Redesigning a minibinder against a DUF4358 domain-containing protein

The target, a DUF4358 domain-containing protein from Eubacteriales: MKKTLTAAALLAALLMAGCSGNGTSGSGDSSSATSSDSSAAATAESTATAKEKAEKLLADVEFAGEMVEVTGENMELRLGFTADGLTDYVAYTCGSGAFPDEFGVFVAESQTKANEVKTALESRIETQKSTYQDYTPEEMYKFDDCFVKLNGTTVYYAITADNTKAEEILK

The starting binder, 64 residues long: GPAANRPLTPEQQADYERMKRFIEKNLPDPGEQEDLIRQAREKIPENAPEFVQYVVKKAKERAQ

The site combines a small-residue stretch of the target, Gly95, Ser96, Gly97 and Ala98, with a helical surface bearing Thr131, Asp134 and Tyr135, and nearby Arg78. The binder faces it with helices 1 and 3. All structures and outcomes here are computed, not measured, and may not reflect real binding. Replacements are always in the binder, and each trial is compared with the reference, the best design so far.

The first trial is F22I+V52I. Phe22 rests against the target's Asp134 and Tyr135, and Val52 against Gly97 and Tyr135. The takeaway is that predicted binding deteriorates. No reliable pose emerges, but both replacements may disturb the fit around the tyrosine.

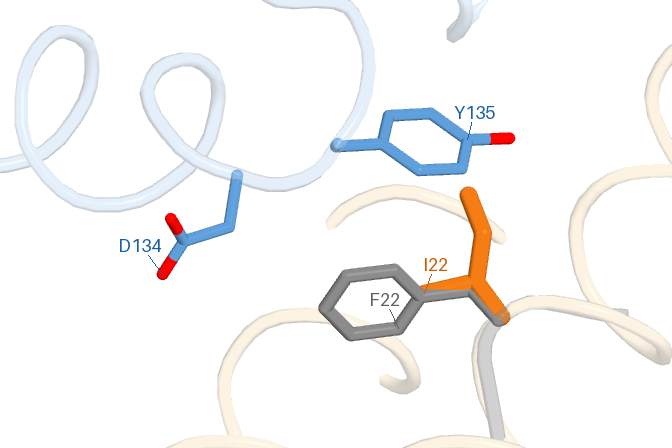
F22I overlaid on the reference pose by target Asp134 and Tyr135, with the old side chain gray, the new orange and the target blue. Each close-up shows one of several predicted models, with close polar atoms joined by dashes; the text follows the consensus of the predictions, so the two can differ.

I44V+K58L changes residues in helices 2 and 3 that make no lasting target contact. When it is introduced, modelled binding is essentially unchanged, so the reference stays. The pose is uncertain, but little effect is plausible for positions outside the interface.

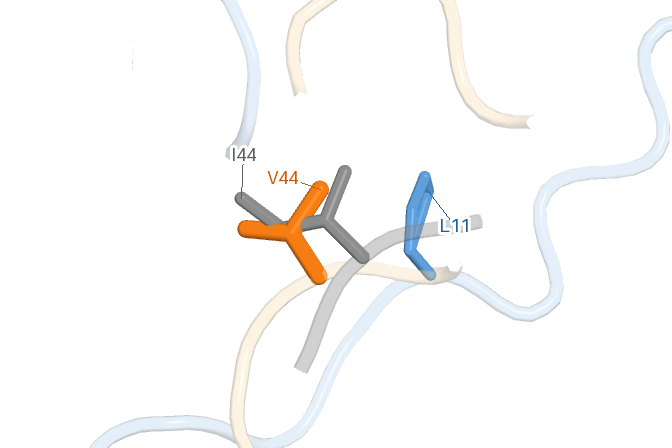
I44V overlaid on the reference pose, with target Leu11.

E11Q+R18H+I44W alters Glu11, which touches the target's Ser96, Arg18, which lies on Ala98 and Tyr135, and Ile44 again. Predicted affinity probably stays level, and the variant is not kept. Its placement is unresolved, though the charges at 11 and 18 appear dispensable in this combination.

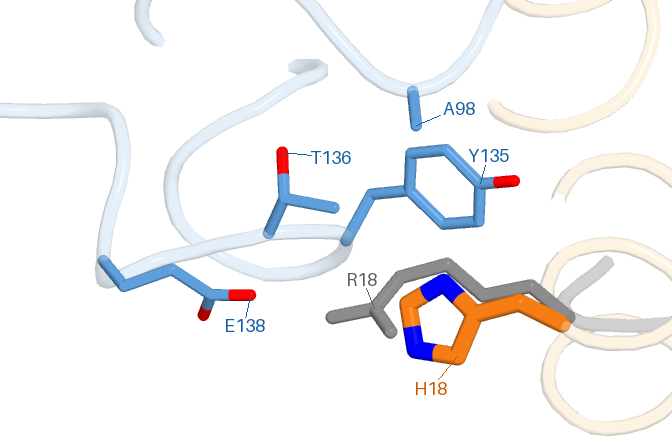
R18H with target Ala98, Tyr135, Thr136 and Glu138.

E11L+M19P+V52I changes the Ser96 contact, Met19, which grazes the target's Tyr135, and Val52 beside the same ring. Seemingly, the computed affinity is lower. There is no dependable pose, but proline lacks the amide hydrogen a helix needs and could distort helix 1.

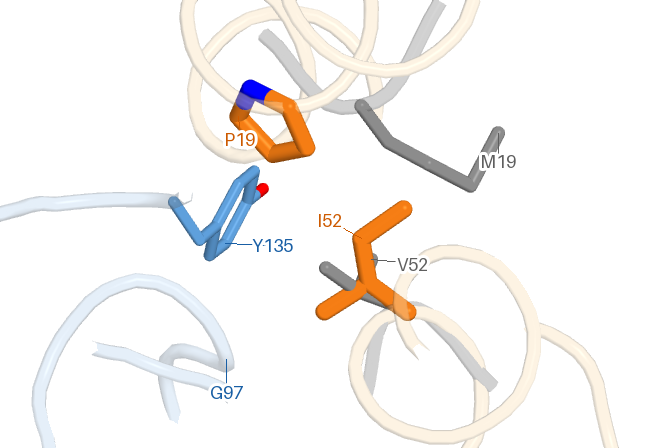
V52I and M19P overlaid on the reference pose, with target Gly97 and Tyr135.

D15K+E50D replaces two acids. Asp15 hydrogen-bonds to the target's Ser96 and Gly97 backbone, while Glu50 forms a salt bridge with Arg78. The expected affinity trails that of the reference, with no settled pose. Lysine cannot accept hydrogen bonds as aspartate does, and a shorter acid at 50 may not reach the arginine.

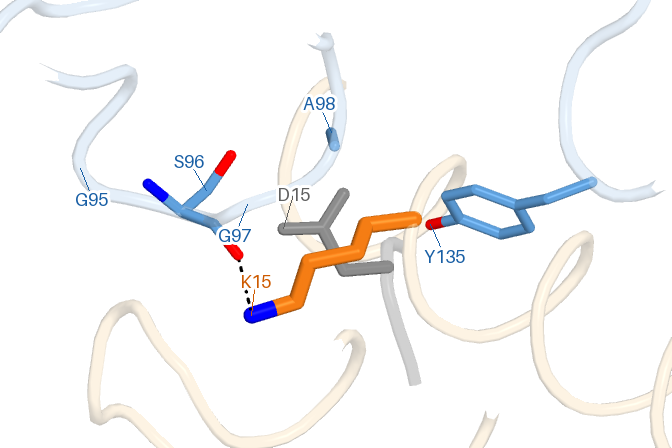
D15K with target Ser96, Gly97 and Ala98.

R18Y+F22Y+E50K changes two neighbors of the target's Tyr135 and the partner of Arg78. It weakens predicted binding and leaves the pose in doubt. Lysine facing arginine is a natural suspect, although either new tyrosine could contribute.

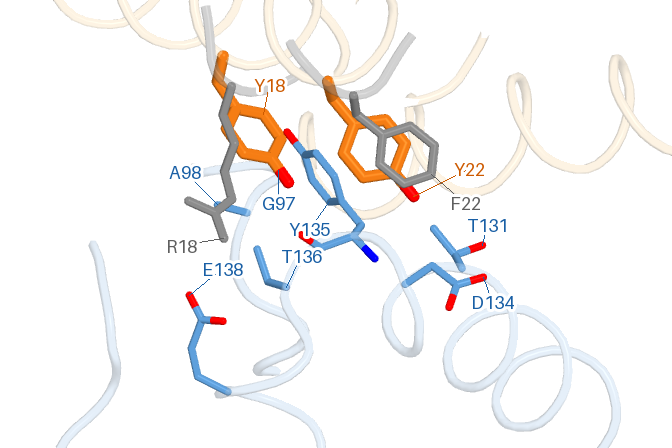
R18Y and F22Y overlaid on the reference pose, with target Asp134, Tyr135 and Glu138.

E11A+R18M revisits the residues touching the target's Ser96, Ala98 and Tyr135. Here predicted binding falls off, and no convincing pose results. Since glutamine and histidine were tolerated together, this pair of positions may need some polarity.

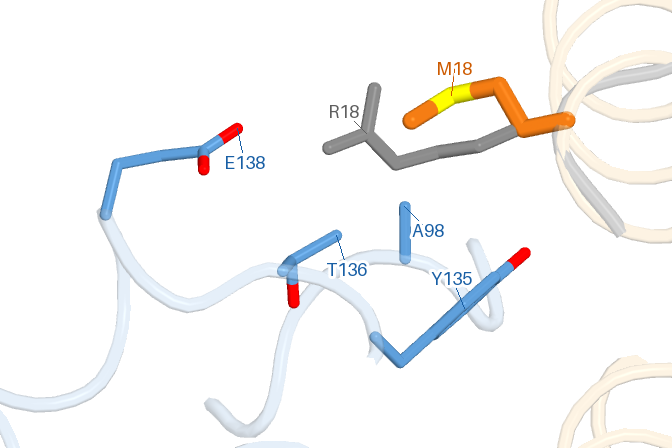
R18M overlaid on the reference pose, with target Ala98, Tyr135 and Glu138.

L27F+V52L+V56I takes in Leu27, a loop residue with no stable target contact, and both valines against the target's Tyr135, with Val56 also touching Thr131. With these introduced, modelled binding is weakened. The pose is unclear, but the valine sites may have little room for an extra carbon.

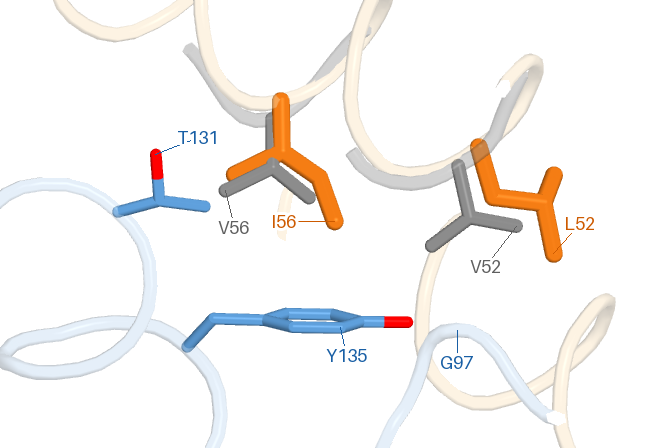
V56I and V52L overlaid on the reference pose, with target Gly97, Thr131 and Tyr135.

F22L+Q53R changes the ring beside the target's Tyr135 and Gln53, which hydrogen-bonds to Tyr132. Predicted affinity probably sinks below the reference. Without a trustworthy pose, I can only suggest that leucine covers the tyrosine less well, or that arginine sits poorly near the target's Arg124.

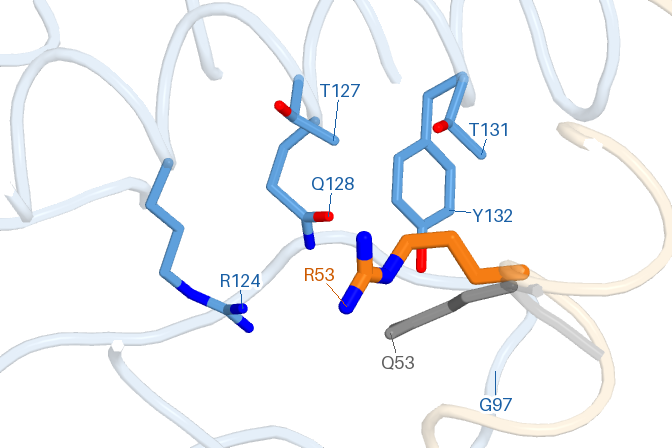
Q53R with target Arg124, Gln128 and Tyr132.

M19L+G31A+E46D alters Met19, at the edge of the target's Tyr135, and Gly31 and Glu46, neither in steady contact. The computed affinity appears higher, and this becomes the reference. In a shifted pose, Leu19 packs against the target's Leu10 and Tyr135 and makes a backbone hydrogen bond to the tyrosine, while Asp46 makes one to Ser20. The binder's Leu8 and Tyr16 meet the target's hydrophobic N-terminal stretch, and Asp15 loses its bond to Gly97. Closer packing at 19 may help, as may alanine stabilizing helix 2, but the effects cannot be separated.

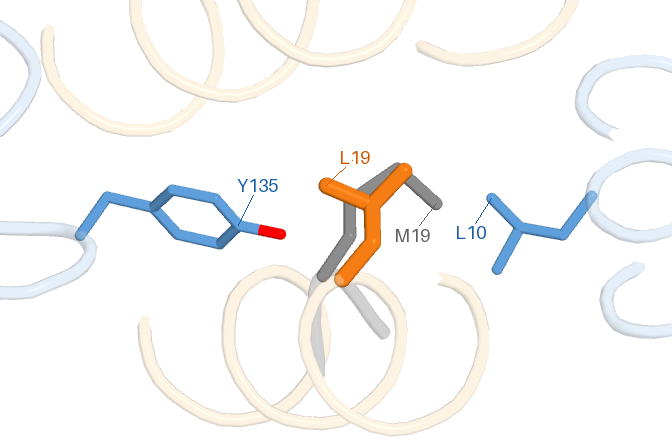
M19L with target Leu10 and Tyr135, the earlier binder overlaid on the variant's pose.

D46E+V56I reverts the residue bonded to the target's Ser20 and enlarges the valine on Thr131 and Tyr135. The expected affinity falls short of the reference, and the pose is uncertain. Both variants carrying Ile56 have now lost ground, which hints at crowding.

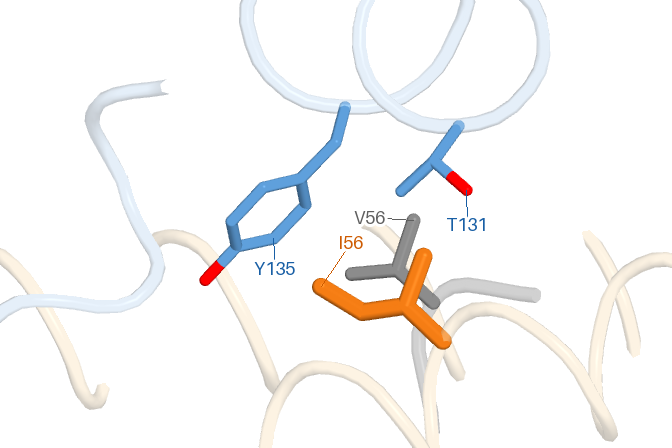
V56I with target Thr131 and Tyr135.

F22W+D46R+Q53D changes residues contacting the target's Tyr135, Ser20 and Tyr132, respectively. It weakens modelled binding, again without a firm pose. Tryptophan may not fit where phenylalanine does, and position 53 may prefer a neutral side chain.

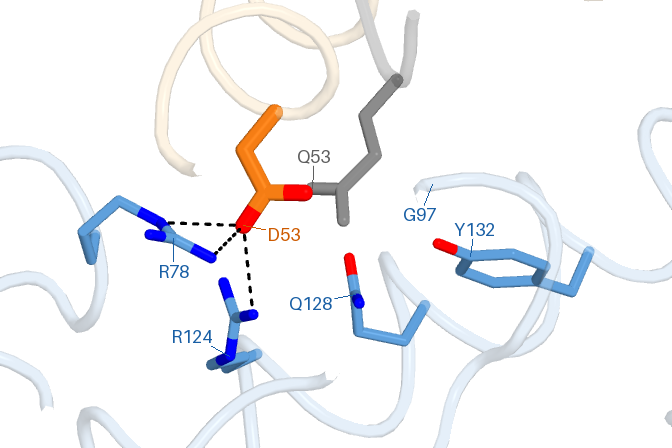
Q53D with target Arg78, Arg124 and Tyr132.

L27F+I44V pairs two previously tried replacements at positions with no steady target contact. The upshot is that predicted binding improves greatly, giving a new reference. Neither new residue engages the target, yet the pose shifts: the binder's Leu8, Asp15 and Tyr16 now meet the target's Met16, Leu15 and Ala8. The contacts do not explain the gain, which might come from packing within the binder.

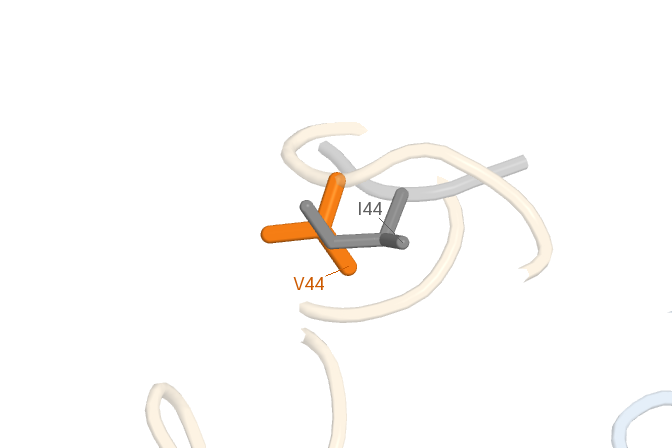
I44V, with no target residue close enough to draw.

F22V+I23V+P49S alters Phe22 on the target's Asp134 and Tyr135, Ile23 on Leu11, and Pro49 on Gly95 and Gly97. Once these are introduced, modelled binding is much weaker. No reliable pose remains, perhaps because all three remove nonpolar surface from the interface.

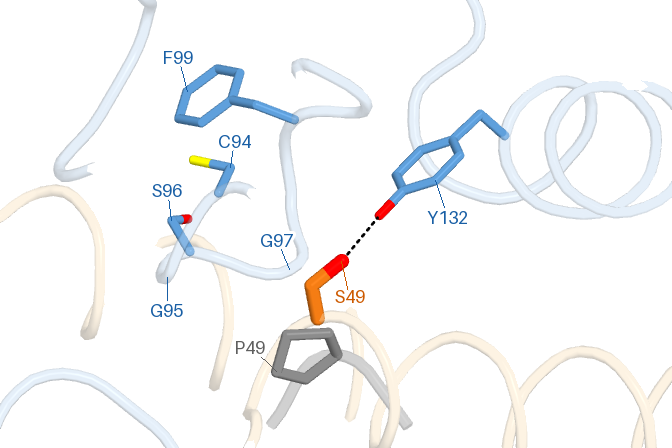
P49S with target Gly95, Ser96 and Gly97.

N47F+V52F replaces Asn47, which only brushes the target's Leu14 and Arg78, and Val52 on Gly97 and Tyr135. Predicted affinity probably drops far below the reference. The pose is unresolved, but a ring at 52 plausibly overfills the space, consistent with the losses accompanying isoleucine and leucine there.

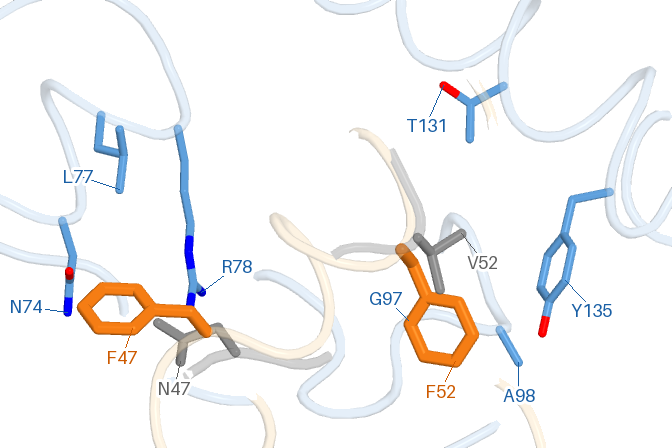
V52F and N47F with target Arg78, Gly97 and Tyr135.

E24R+K58Q changes two charged residues without lasting target contacts. The computed affinity appears higher, and the variant becomes the reference. Both positions remain off the interface, but the pose shifts. Binder Glu11 packs on the target's Ser96 and hydrogen-bonds to the backbone of Glu66, despite their like charges, while the N-terminal contacts from L27F+I44V disappear. Any effect of the replacements is presumably indirect.

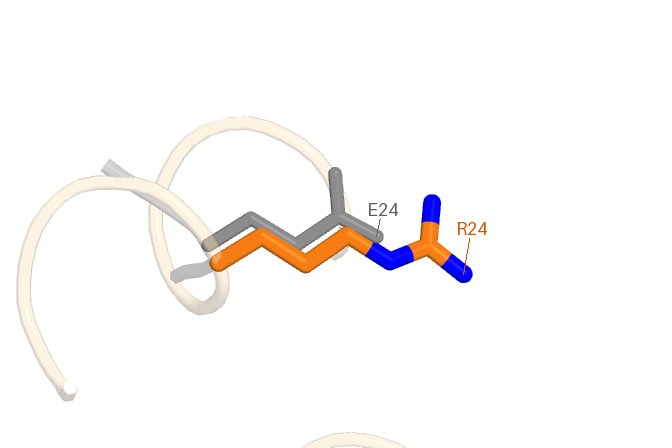
E24R, with no target residue close enough to draw.

That design is the best overall, carrying M19L+E24R+L27F+G31A+I44V+E46D+K58Q. It has a confidently modelled interface and is predicted to bind far better than the start, although only Leu19 among the new residues contacts the target.

Its sequence: GPAANRPLTPEQQADYERLKRFIRKNFPDPAEQEDLIRQAREKVPDNAPEFVQYVVKQAKERAQ

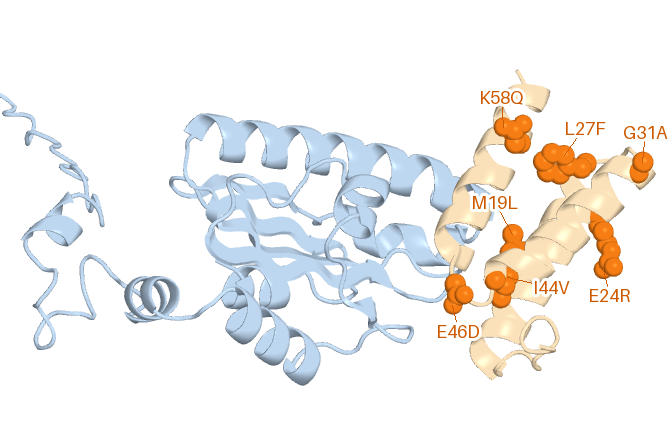
The final complex, with the target pale blue, the binder pale orange and the changed side chains as orange spheres.

The predictions favor a close-fitting nonpolar cluster around the target's Tyr135: leucine at binder position 19, phenylalanine at 22 and compact valines at 52 and 56, with Pro49 against Gly95 to Gly97. Polar contacts surround it. The binder's Asp15 hydrogen-bonds to Ser96 and Gly97, and its Arg18, Glu50 and Lys60 form salt bridges with the target's Glu138, Arg78 and Asp134, respectively. Binder positions 11 and 18 seem to tolerate other polar residues, and neutral Gln53 ends up against the target's Thr127.

The predictions disfavor replacing Phe22, enlarging either valine, putting proline at 19, placing charge at 53, or putting lysine at 15 or 50, though each was tried only alongside other replacements. Contacts with the target's N-terminal stretch come and go, making them a doubtful foundation. The modelled gains came from keeping the central contacts and changing residues at their edge or away from the interface.